# Seventeen nanobody variants against a bacterial heme-binding protein

The target is a bacterial heme-binding protein.

Target sequence: MFDSRWAFSALASFVLATLTAGPLLAQPRGIPTPPPGPTMEQALSALDAARRAADTAGVKLSCAVVDSRGDLIALARMDGARFYTTDVARGKAALSAMFGQPSGNLGPFASSPAFENFNEAAQTPLYPFQGALPITRNGETIGAMGCSGAASQQDEDAVSAALDRF

Starting nanobody, numbered sequentially: QVQLQESGGGLVQAGGSLRLSCAASGSIFVILIMGWYRQAPGKQRELVAHSSIEGDTYYADSVKGRFTISRDNAKNTVYLQMNSLKPEDTAVYYCNAYEYTSTGRFPRYWGQGTQVTVSS

Folding the sequences together gives this model.
């Protein structure tokens, strides 16, 4: 007596086993992880601290936080800040992160042919004017923060008031 | 499409003064940075001074204390007051501007230049 029900069960099991393995092996490769730097939470806290400092000073600013590569983490334009202040704040921050210095100290670099080449190749214009400070951890630059919209010292003061959030 | 027009160049005796002007015209949205470069024959073009829309200024060490940049944002015009001129200041002076366009681009414009000649 040969029972035909056993041949049918063996074929169904082979089909199900091959379908469950395929999707788990298709994960993407080759996208680098970001370098360690300011977290989004730290950046948002710092942006709020800069806003409070700006309110106390009676000024309206845009502020930006970038990582050590100058890539944007967070940006805020305060109500009443002029629209171009977002890109100016980002450009100051990117330059500060790139050189690990206050953006106000980089005027001598801006007078060189090297700066012209960097700025032509940059995706965001670099602004060699006061208003951004590097963010440091254990003596290393991990990013920068920059502001724009008032006198450059007031822009930098708002950043200085926010640096303890990193 | 921004055009820059320099004026005020010329011949001056050592120790004299000149005032350069540069007016931006055309289809202007916002000009973030205006400044002055110079090029002497056989030399690389160098930054002399620039001014940001926020009122910041930078001067090359060779002109600091002798030259003053100023800017009238309402007229999109930058000025260079050149005092205590030296023969070493002889060059073609170029106006430069960085625009912020309504599409988020940052085009850079150059004037045609104005000759400054300082005789000894």
């Amino acid at each position: 007596m040969f029972d035909s029900r056993w041949a049918f069960s063996a074929l169904a099991s082979f089909v199900l086993a091959t379908l469950t393995a395929g999707p788990l092996l298709a994960q993407p490769r080759g996208i680098p992880t970001p370098p360690p730097g300011p977290t989004m939470e730290q950046a948002l806290s710092a942006l709020d601290a800069a806003r409070r400092a700006a309110d106390t000073a009676g000024v309206k600013l845009s502020c930006a936080v970038v990582d050590s590569r100058g890539d944007l983490i967070a940006l805020a334009r305060m109500d009443g800040a002029r629209f171009y202040t977002t890109d100016v704040a980002r450009g100051k921050a990117a330059l500060s992160a790139m050189f690990g210095q206050p953006s106000g100290n980089l005027g001598p670099f801006a007078s060189s042919p090297a700066f012209e080449n960097f700025n032509e190749a940059a995706q965001t214009p670099l602004y060699p004017f006061q208003g951004a400070l590097p963010i440091t951890r254990n003596g290393e630059t991990i990013g920068a923060m920059g502001c724009s919209g008032a006198a450059s010292q007031q822009d930098e003061d708002a950043v200085s008031a926010a640096l303890d959030r990193f | 499409q921004v055009q820059l027009q320099e004026s005020g160049g010329g011949l001056v005796q050592a120790g004299g003064s000149l005032r350069l002007s540069c007016a931006a015209s055309g289809s202007i949205f916002v000009i973030l940075i205006m400044g002055w470069y110079r090029q002497a024959p056989g030399k690389q073009r160098e930054l002399v001074a620039h001014s940001s829309i926020e009122g910041d200024t930078y001067y090359a060490d060779s002109v600091k204390g002798r030259f003053t940049i100023s800017r009238d944002n309402a007229k999109n015009t930058v000025y260079l007051q050149m005092n205590s001129l030296k023969p070493e200041d002889t060059a073609v002076y170029y106006c430069n501007a960085y625009e912020y366009t309504s599409t988020g681009r940052f085009p850079r414009y150059w004037g045609q230049g104005t000759q400054v000649t300082v005789s000894s």

All structures and binding outcomes here are computed predictions, not assay measurements.

## 1. Y58N

Would Y58N, in CDR2, hurt the binder's grip on the target?

Result: No, it is predicted to improve it. The tyrosine only grazes target P108. Asparagine sits against target G107 and F129 and hydrogen-bonds to the P128 backbone, so a shorter side chain seems to fit better. Y58N carries forward.

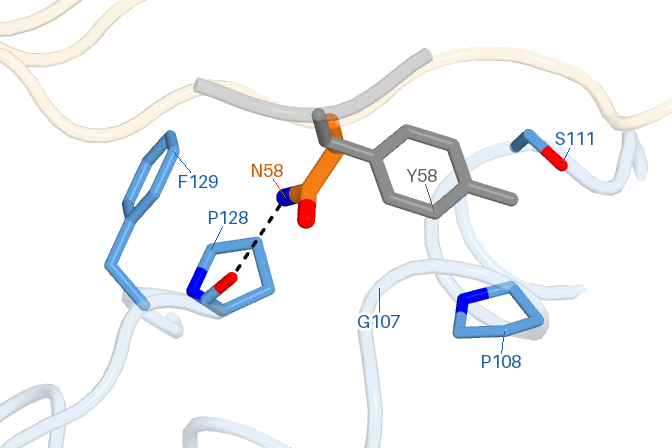
Y58N near target G107, P128 and F129, with the old side chain gray, the new one orange and target residues blue. Here and below, any dashes link polar atoms that lie close in one sampled model; the discussion ignores those that don't recur across predictions.

## 2. F29W, E54K, Y98K, R108F

Do these substitutions, spanning all three CDRs, raise, lower or preserve binding?

Result: They lower predicted binding sharply. At binder position 54, lysine trades a salt bridge with target K92 for one with D155 and now faces K92's positive charge. R108F removes salt bridges to target E116 and E120. W29 still touches target F83, and K98 adds a hydrogen bond to target N119. The charge changes are plausible culprits, though neither is isolated.

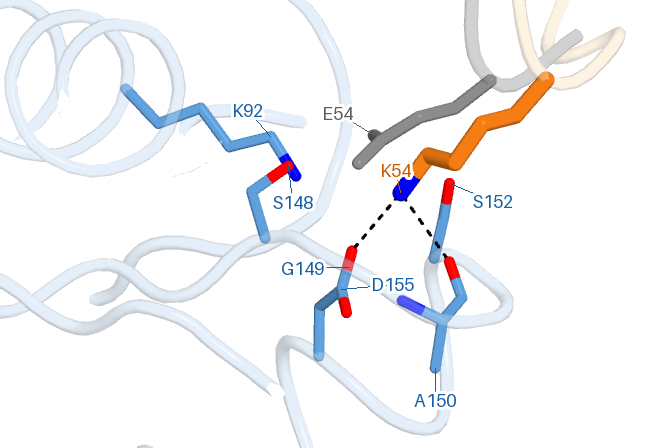
E54K near target K92, S148 and D155.

## 3. L32Y

Is L32Y, in CDR1, deleterious to binding?

Result: Yes, severely so in the model. Leucine nestles against target Y84, V88 and Y127. Tyrosine keeps these and reaches F129, but binder V30, S52 and Y98 each lose a contact. The larger ring may unsettle its neighbors.

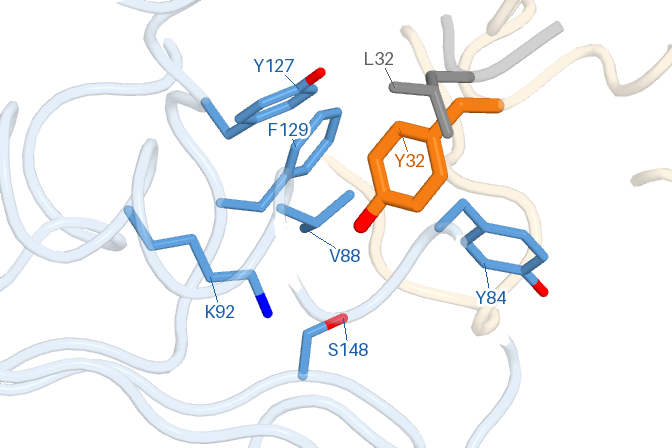
L32Y among target Y84, V88, Y127 and F129.

## 4. V30N

Is V30N, in CDR1, likely to improve, impair or maintain binding?

Result: It is predicted to impair it. Valine touches target F83 and Y84, while asparagine keeps only F83. A polar amide is probably a poorer partner for these rings.

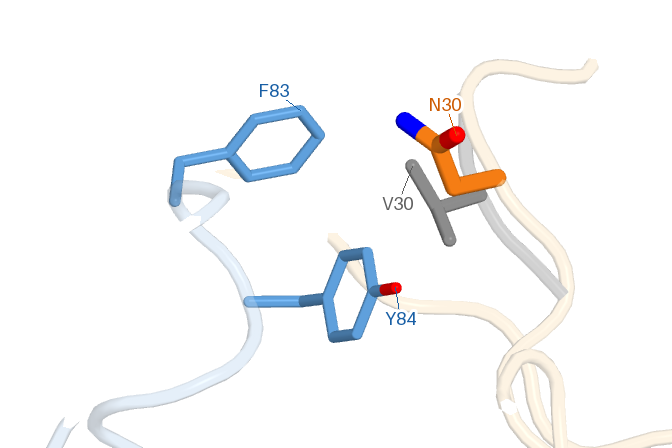
V30N beside target F83 and Y84.

## 5. S51N

Good or bad for binding: S51N, in CDR2?

Result: Neither, by prediction. Both side chains only brush target F129, leaving little to gain or lose. Serine stays.

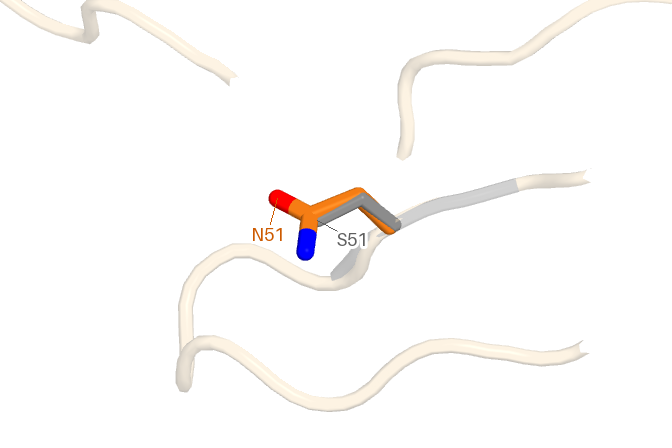
S51N, with no target residue close enough to draw.

## 6. S51Y, E54Y, N58W, Y98V

Should this variant, altered in CDR2 and CDR3, bind worse than the best design so far?

Result: No, predicted binding is about the same. The binder shifts its pose. Y54 gives up the glutamate's salt bridge and hydrogen bonds to lie against target Y84, G149 and A150, and V98 moves from target P125 to F129. Y51 and W58 find no lasting partner. Gains and losses may cancel, and nothing carries forward.

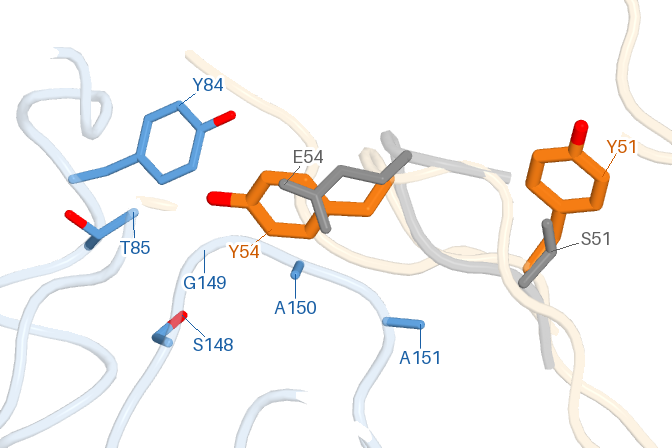
E54Y and S51Y, with the old binder laid onto the new pose, alongside target Y84, G149 and A150.

## 7. Y100F

Would Y100F, in CDR3, hurt the binder's grip?

Result: No, binding is expected to hold steady. Phenylalanine loses the hydrogen bond to target D87 but still rests against F83, Y84 and D87, suggesting that the hydroxyl adds little. Tyrosine stays.

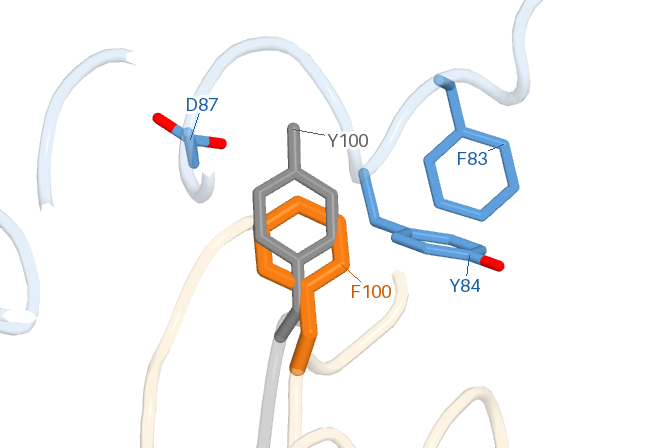
Y100F against target F83, Y84 and D87.

## 8. L32E

Consider L32E, in CDR1. Does it raise, lower or preserve binding?

Result: It lowers predicted binding greatly. Glutamate scarcely reaches target Y84, V88 and Y127, where leucine fits closely. This hydrophobic patch probably offers little to offset stripping water from a charge.

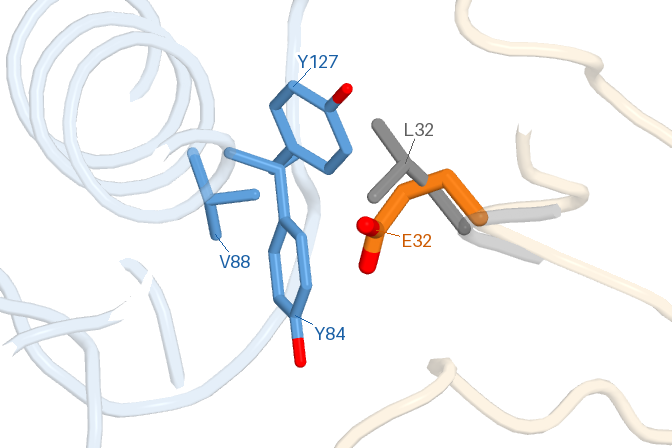
L32E near target Y84, V88 and Y127.

## 9. F29S

Is F29S, in CDR1, deleterious to binding?

Result: No, it is predicted to be advantageous. Serine gives up phenylalanine's contact with target F83, and binder Y98 loses touch with target P125. The contacts do not explain the gain. F29S joins Y58N in the best design so far.

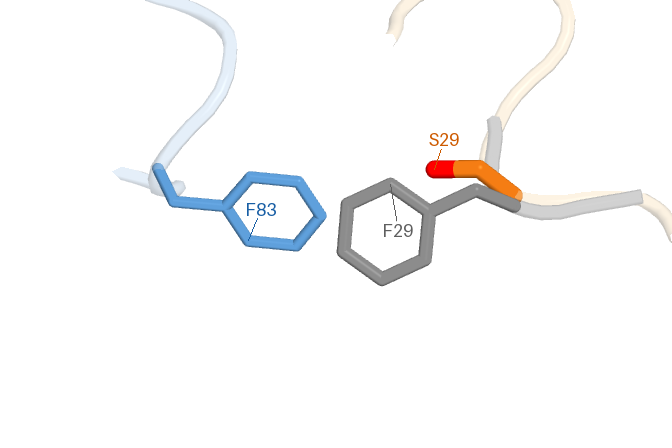
F29S beside target F83.

## 10. I33V, N58T, Y98K, P107E

Is this set, spread over all three CDRs, likely to improve, impair or maintain binding?

Result: It is predicted to improve it. V33 keeps isoleucine's contacts with target Y127 and F129. T58 loses the hydrogen bond to target P128 but rests on G107 and P108. K98 only skims target N119 and L126, and binder position 107 has no stable contact before or after.

Meanwhile, binder E54 settles against target S148 and A150 and gains a backbone hydrogen bond with S152. That closer fit may help, but no single substitution can be credited. All four carry forward.

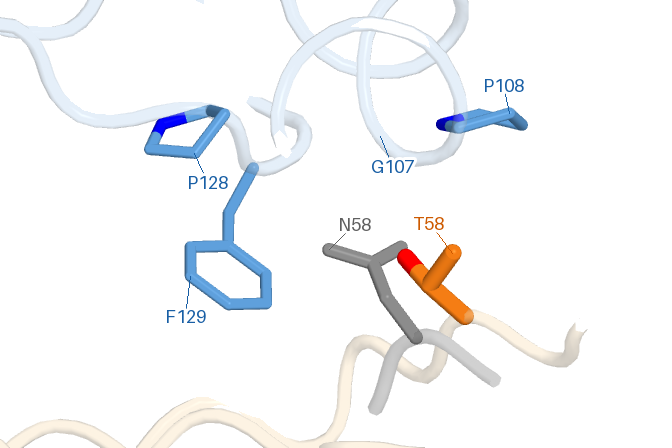
N58T near target G107, P108, P128 and F129.

## 11. I53F, E54D, D56E, F106A

Good or bad for binding: these substitutions in CDR2 and CDR3?

Result: Very bad, by prediction. The model finds no reliable docking, so the new contacts are unknown. Beforehand, I53 touches target Y84, E54 pairs with K92, D56 bonds to the Q130 backbone, and F106 covers D87 and P125. Shortening E54 or removing the F106 ring could be costly, but the effects cannot be separated.

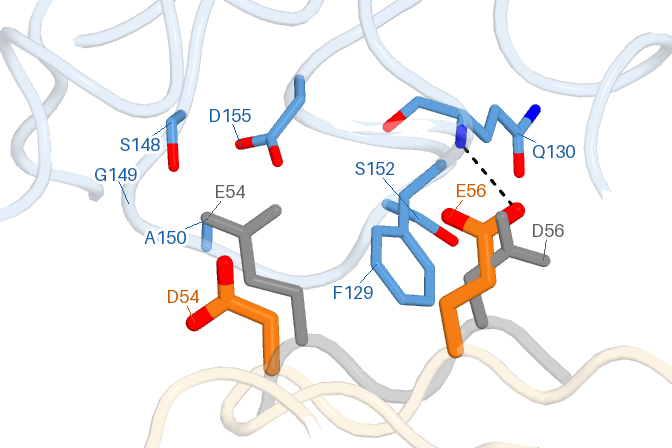
E54D and D56E near target F129, Q130, S148 and S152.

## 12. L32F, E54H, K98M, F106Y

Should this variant, altered in all three CDRs, bind worse than the best design so far?

Result: Yes, it is predicted to bind far worse. Again, no trustworthy arrangement emerges. F32 adds bulk where leucine meets target Y84, V88 and Y127, and H54 removes the negative charge facing target K92. Either could matter, as could the CDR3 changes.

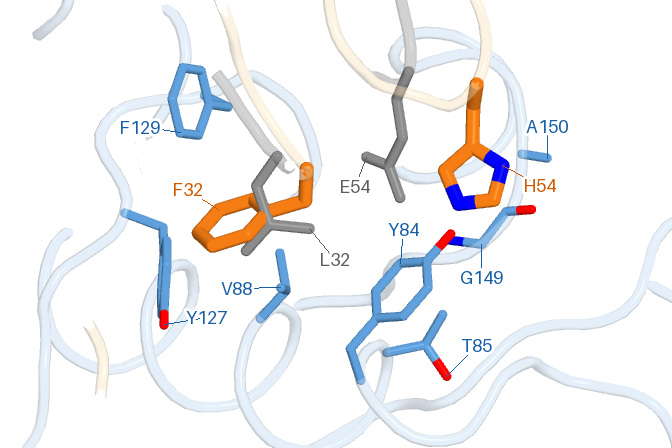
E54H and L32F near target Y84, V88, Y127 and G149.

## 13. Y100V

Would Y100V, in CDR3, hurt the binder's grip?

Result: Yes, it is expected to weaken binding. Valine still touches target F83 and Y84 but loses D87 entirely, and binder V33 loses target Y127. Since phenylalanine is tolerated here, the ring's reach probably matters more than the hydrogen bond.

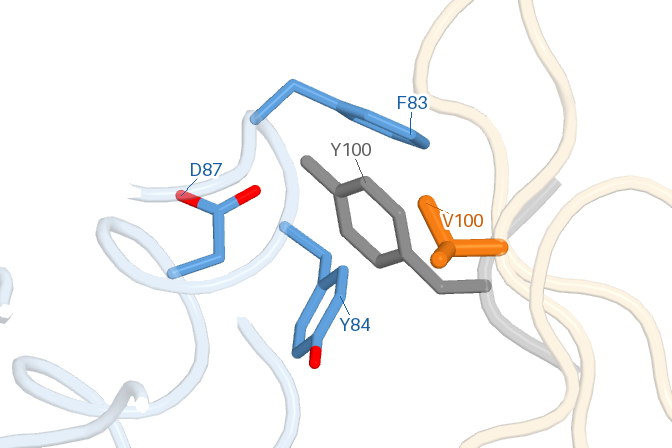
Y100V near target F83, Y84 and D87.

## 14. D56S

Consider D56S, in CDR2. Does it raise, lower or preserve binding?

Result: It preserves predicted binding. Like aspartate, serine touches target F129 and hydrogen-bonds to the Q130 backbone, so the charge appears dispensable. Aspartate stays.

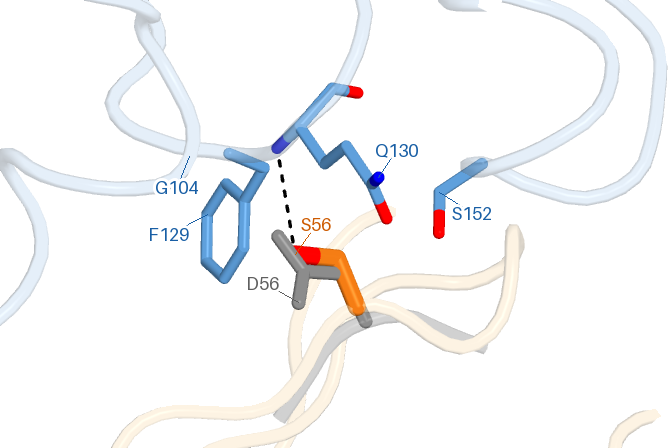
D56S beside target F129 and Q130.

## 15. E54F

Is E54F, in CDR2, deleterious to binding?

Result: Yes, in the model it is. Glutamate forms a salt bridge with target K92 and hydrogen bonds with S148, G149 and S152. Phenylalanine merely lies against Y84 and G149, which apparently does not make up for them. The tyrosine tolerated here in variant 6 comes with other substitutions and a shifted pose.

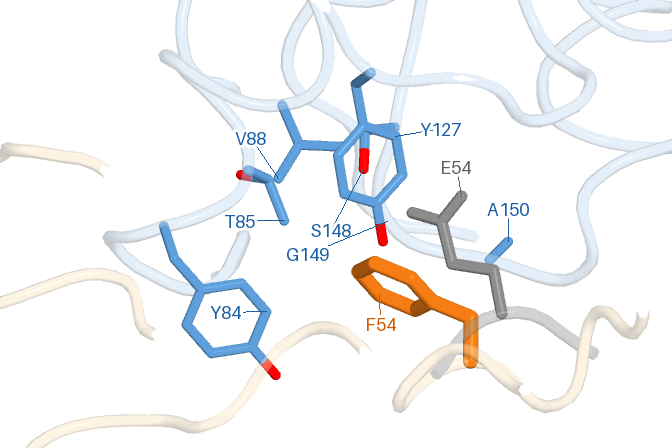
E54F near target Y84, S148, G149 and A150.

## 16. S29T

Is S29T, in CDR1, likely to improve, impair or maintain binding?

Result: It is predicted to maintain it. Threonine makes firmer contact with target F83 to no evident benefit, suggesting that this position need not touch it. Serine stays.

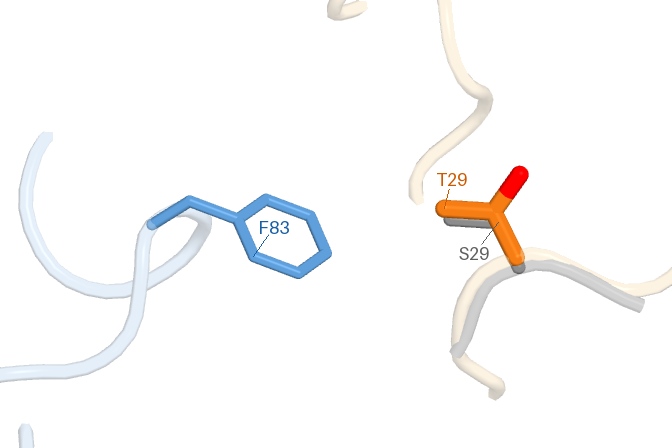
S29T beside target F83.

## 17. S29N, L32Y, T58V, F106Y

Good or bad for binding: these substitutions across the three CDRs?

Result: Neither, by prediction. N29 and V58 mirror their predecessors' contacts, and Y32 again adds target F129. Y106 leaves target D87 and P125 for Y127, while binder G104 and R105 gain hydrogen bonds to the target. This CDR3 rearrangement may offset L32Y, so costly in variant 3, although the surrounding sequence also differs. Nothing carries forward.

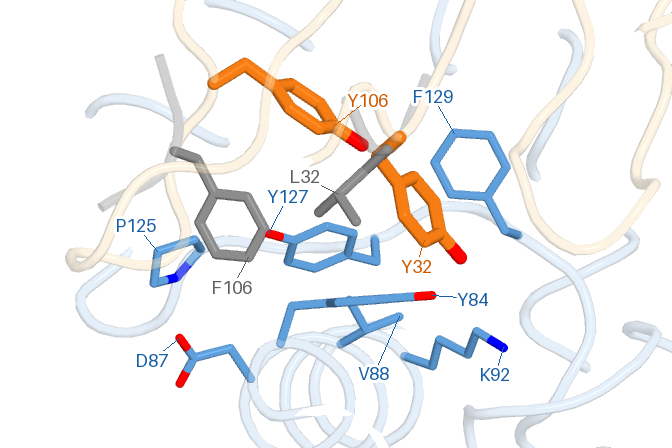
L32Y and F106Y near target Y84, D87, P125, Y127 and F129.

## What this target wants

The best design overall is variant 10, predicted to bind far better than the start, with a confidently modelled interface. It carries F29S, I33V, Y58T, Y98K and P107E.

Final sequence: QVQLQESGGGLVQAGGSLRLSCAASGSISVILVMGWYRQAPGKQRELVAHSSIEGDTTYADSVKGRFTISRDNAKNTVYLQMNSLKPEDTAVYYCNAKEYTSTGRFERYWGQGTQVTVSS

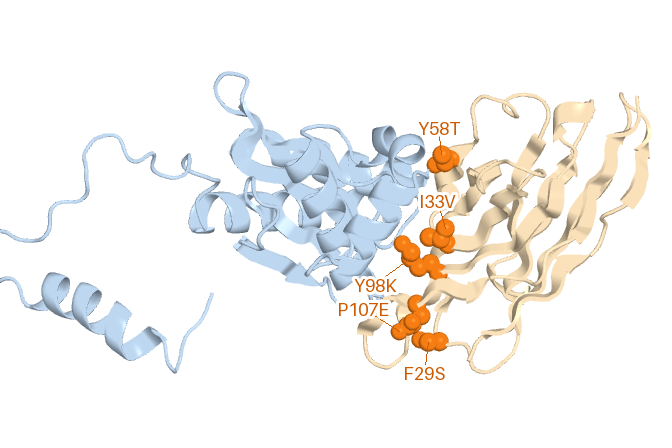
The final complex, target pale blue and binder pale orange, with side chains that differ from the start as orange spheres.

The predictions favor hydrophobic side chains over the target's F83, Y84, V88, Y127 and F129. On the binder, that means valine at 30, leucine at 32, valine or isoleucine at 33, and tyrosine or phenylalanine at 100. Binder I53 and F106 also touch the target in this region, though neither is tested alone.

Among polar contacts, the predictions favor glutamate at binder position 54, facing target K92 and the S148–S152 stretch despite nearby D155. Binder R108 pairs with target E116, but its importance is not isolated. Small residues suit binder positions 29 and 58, and either aspartate or serine serves at 56.

They disfavor a charge at binder position 32, and a ring there without other changes. Asparagine at 30, phenylalanine at 54 and valine at 100 also lower predicted binding.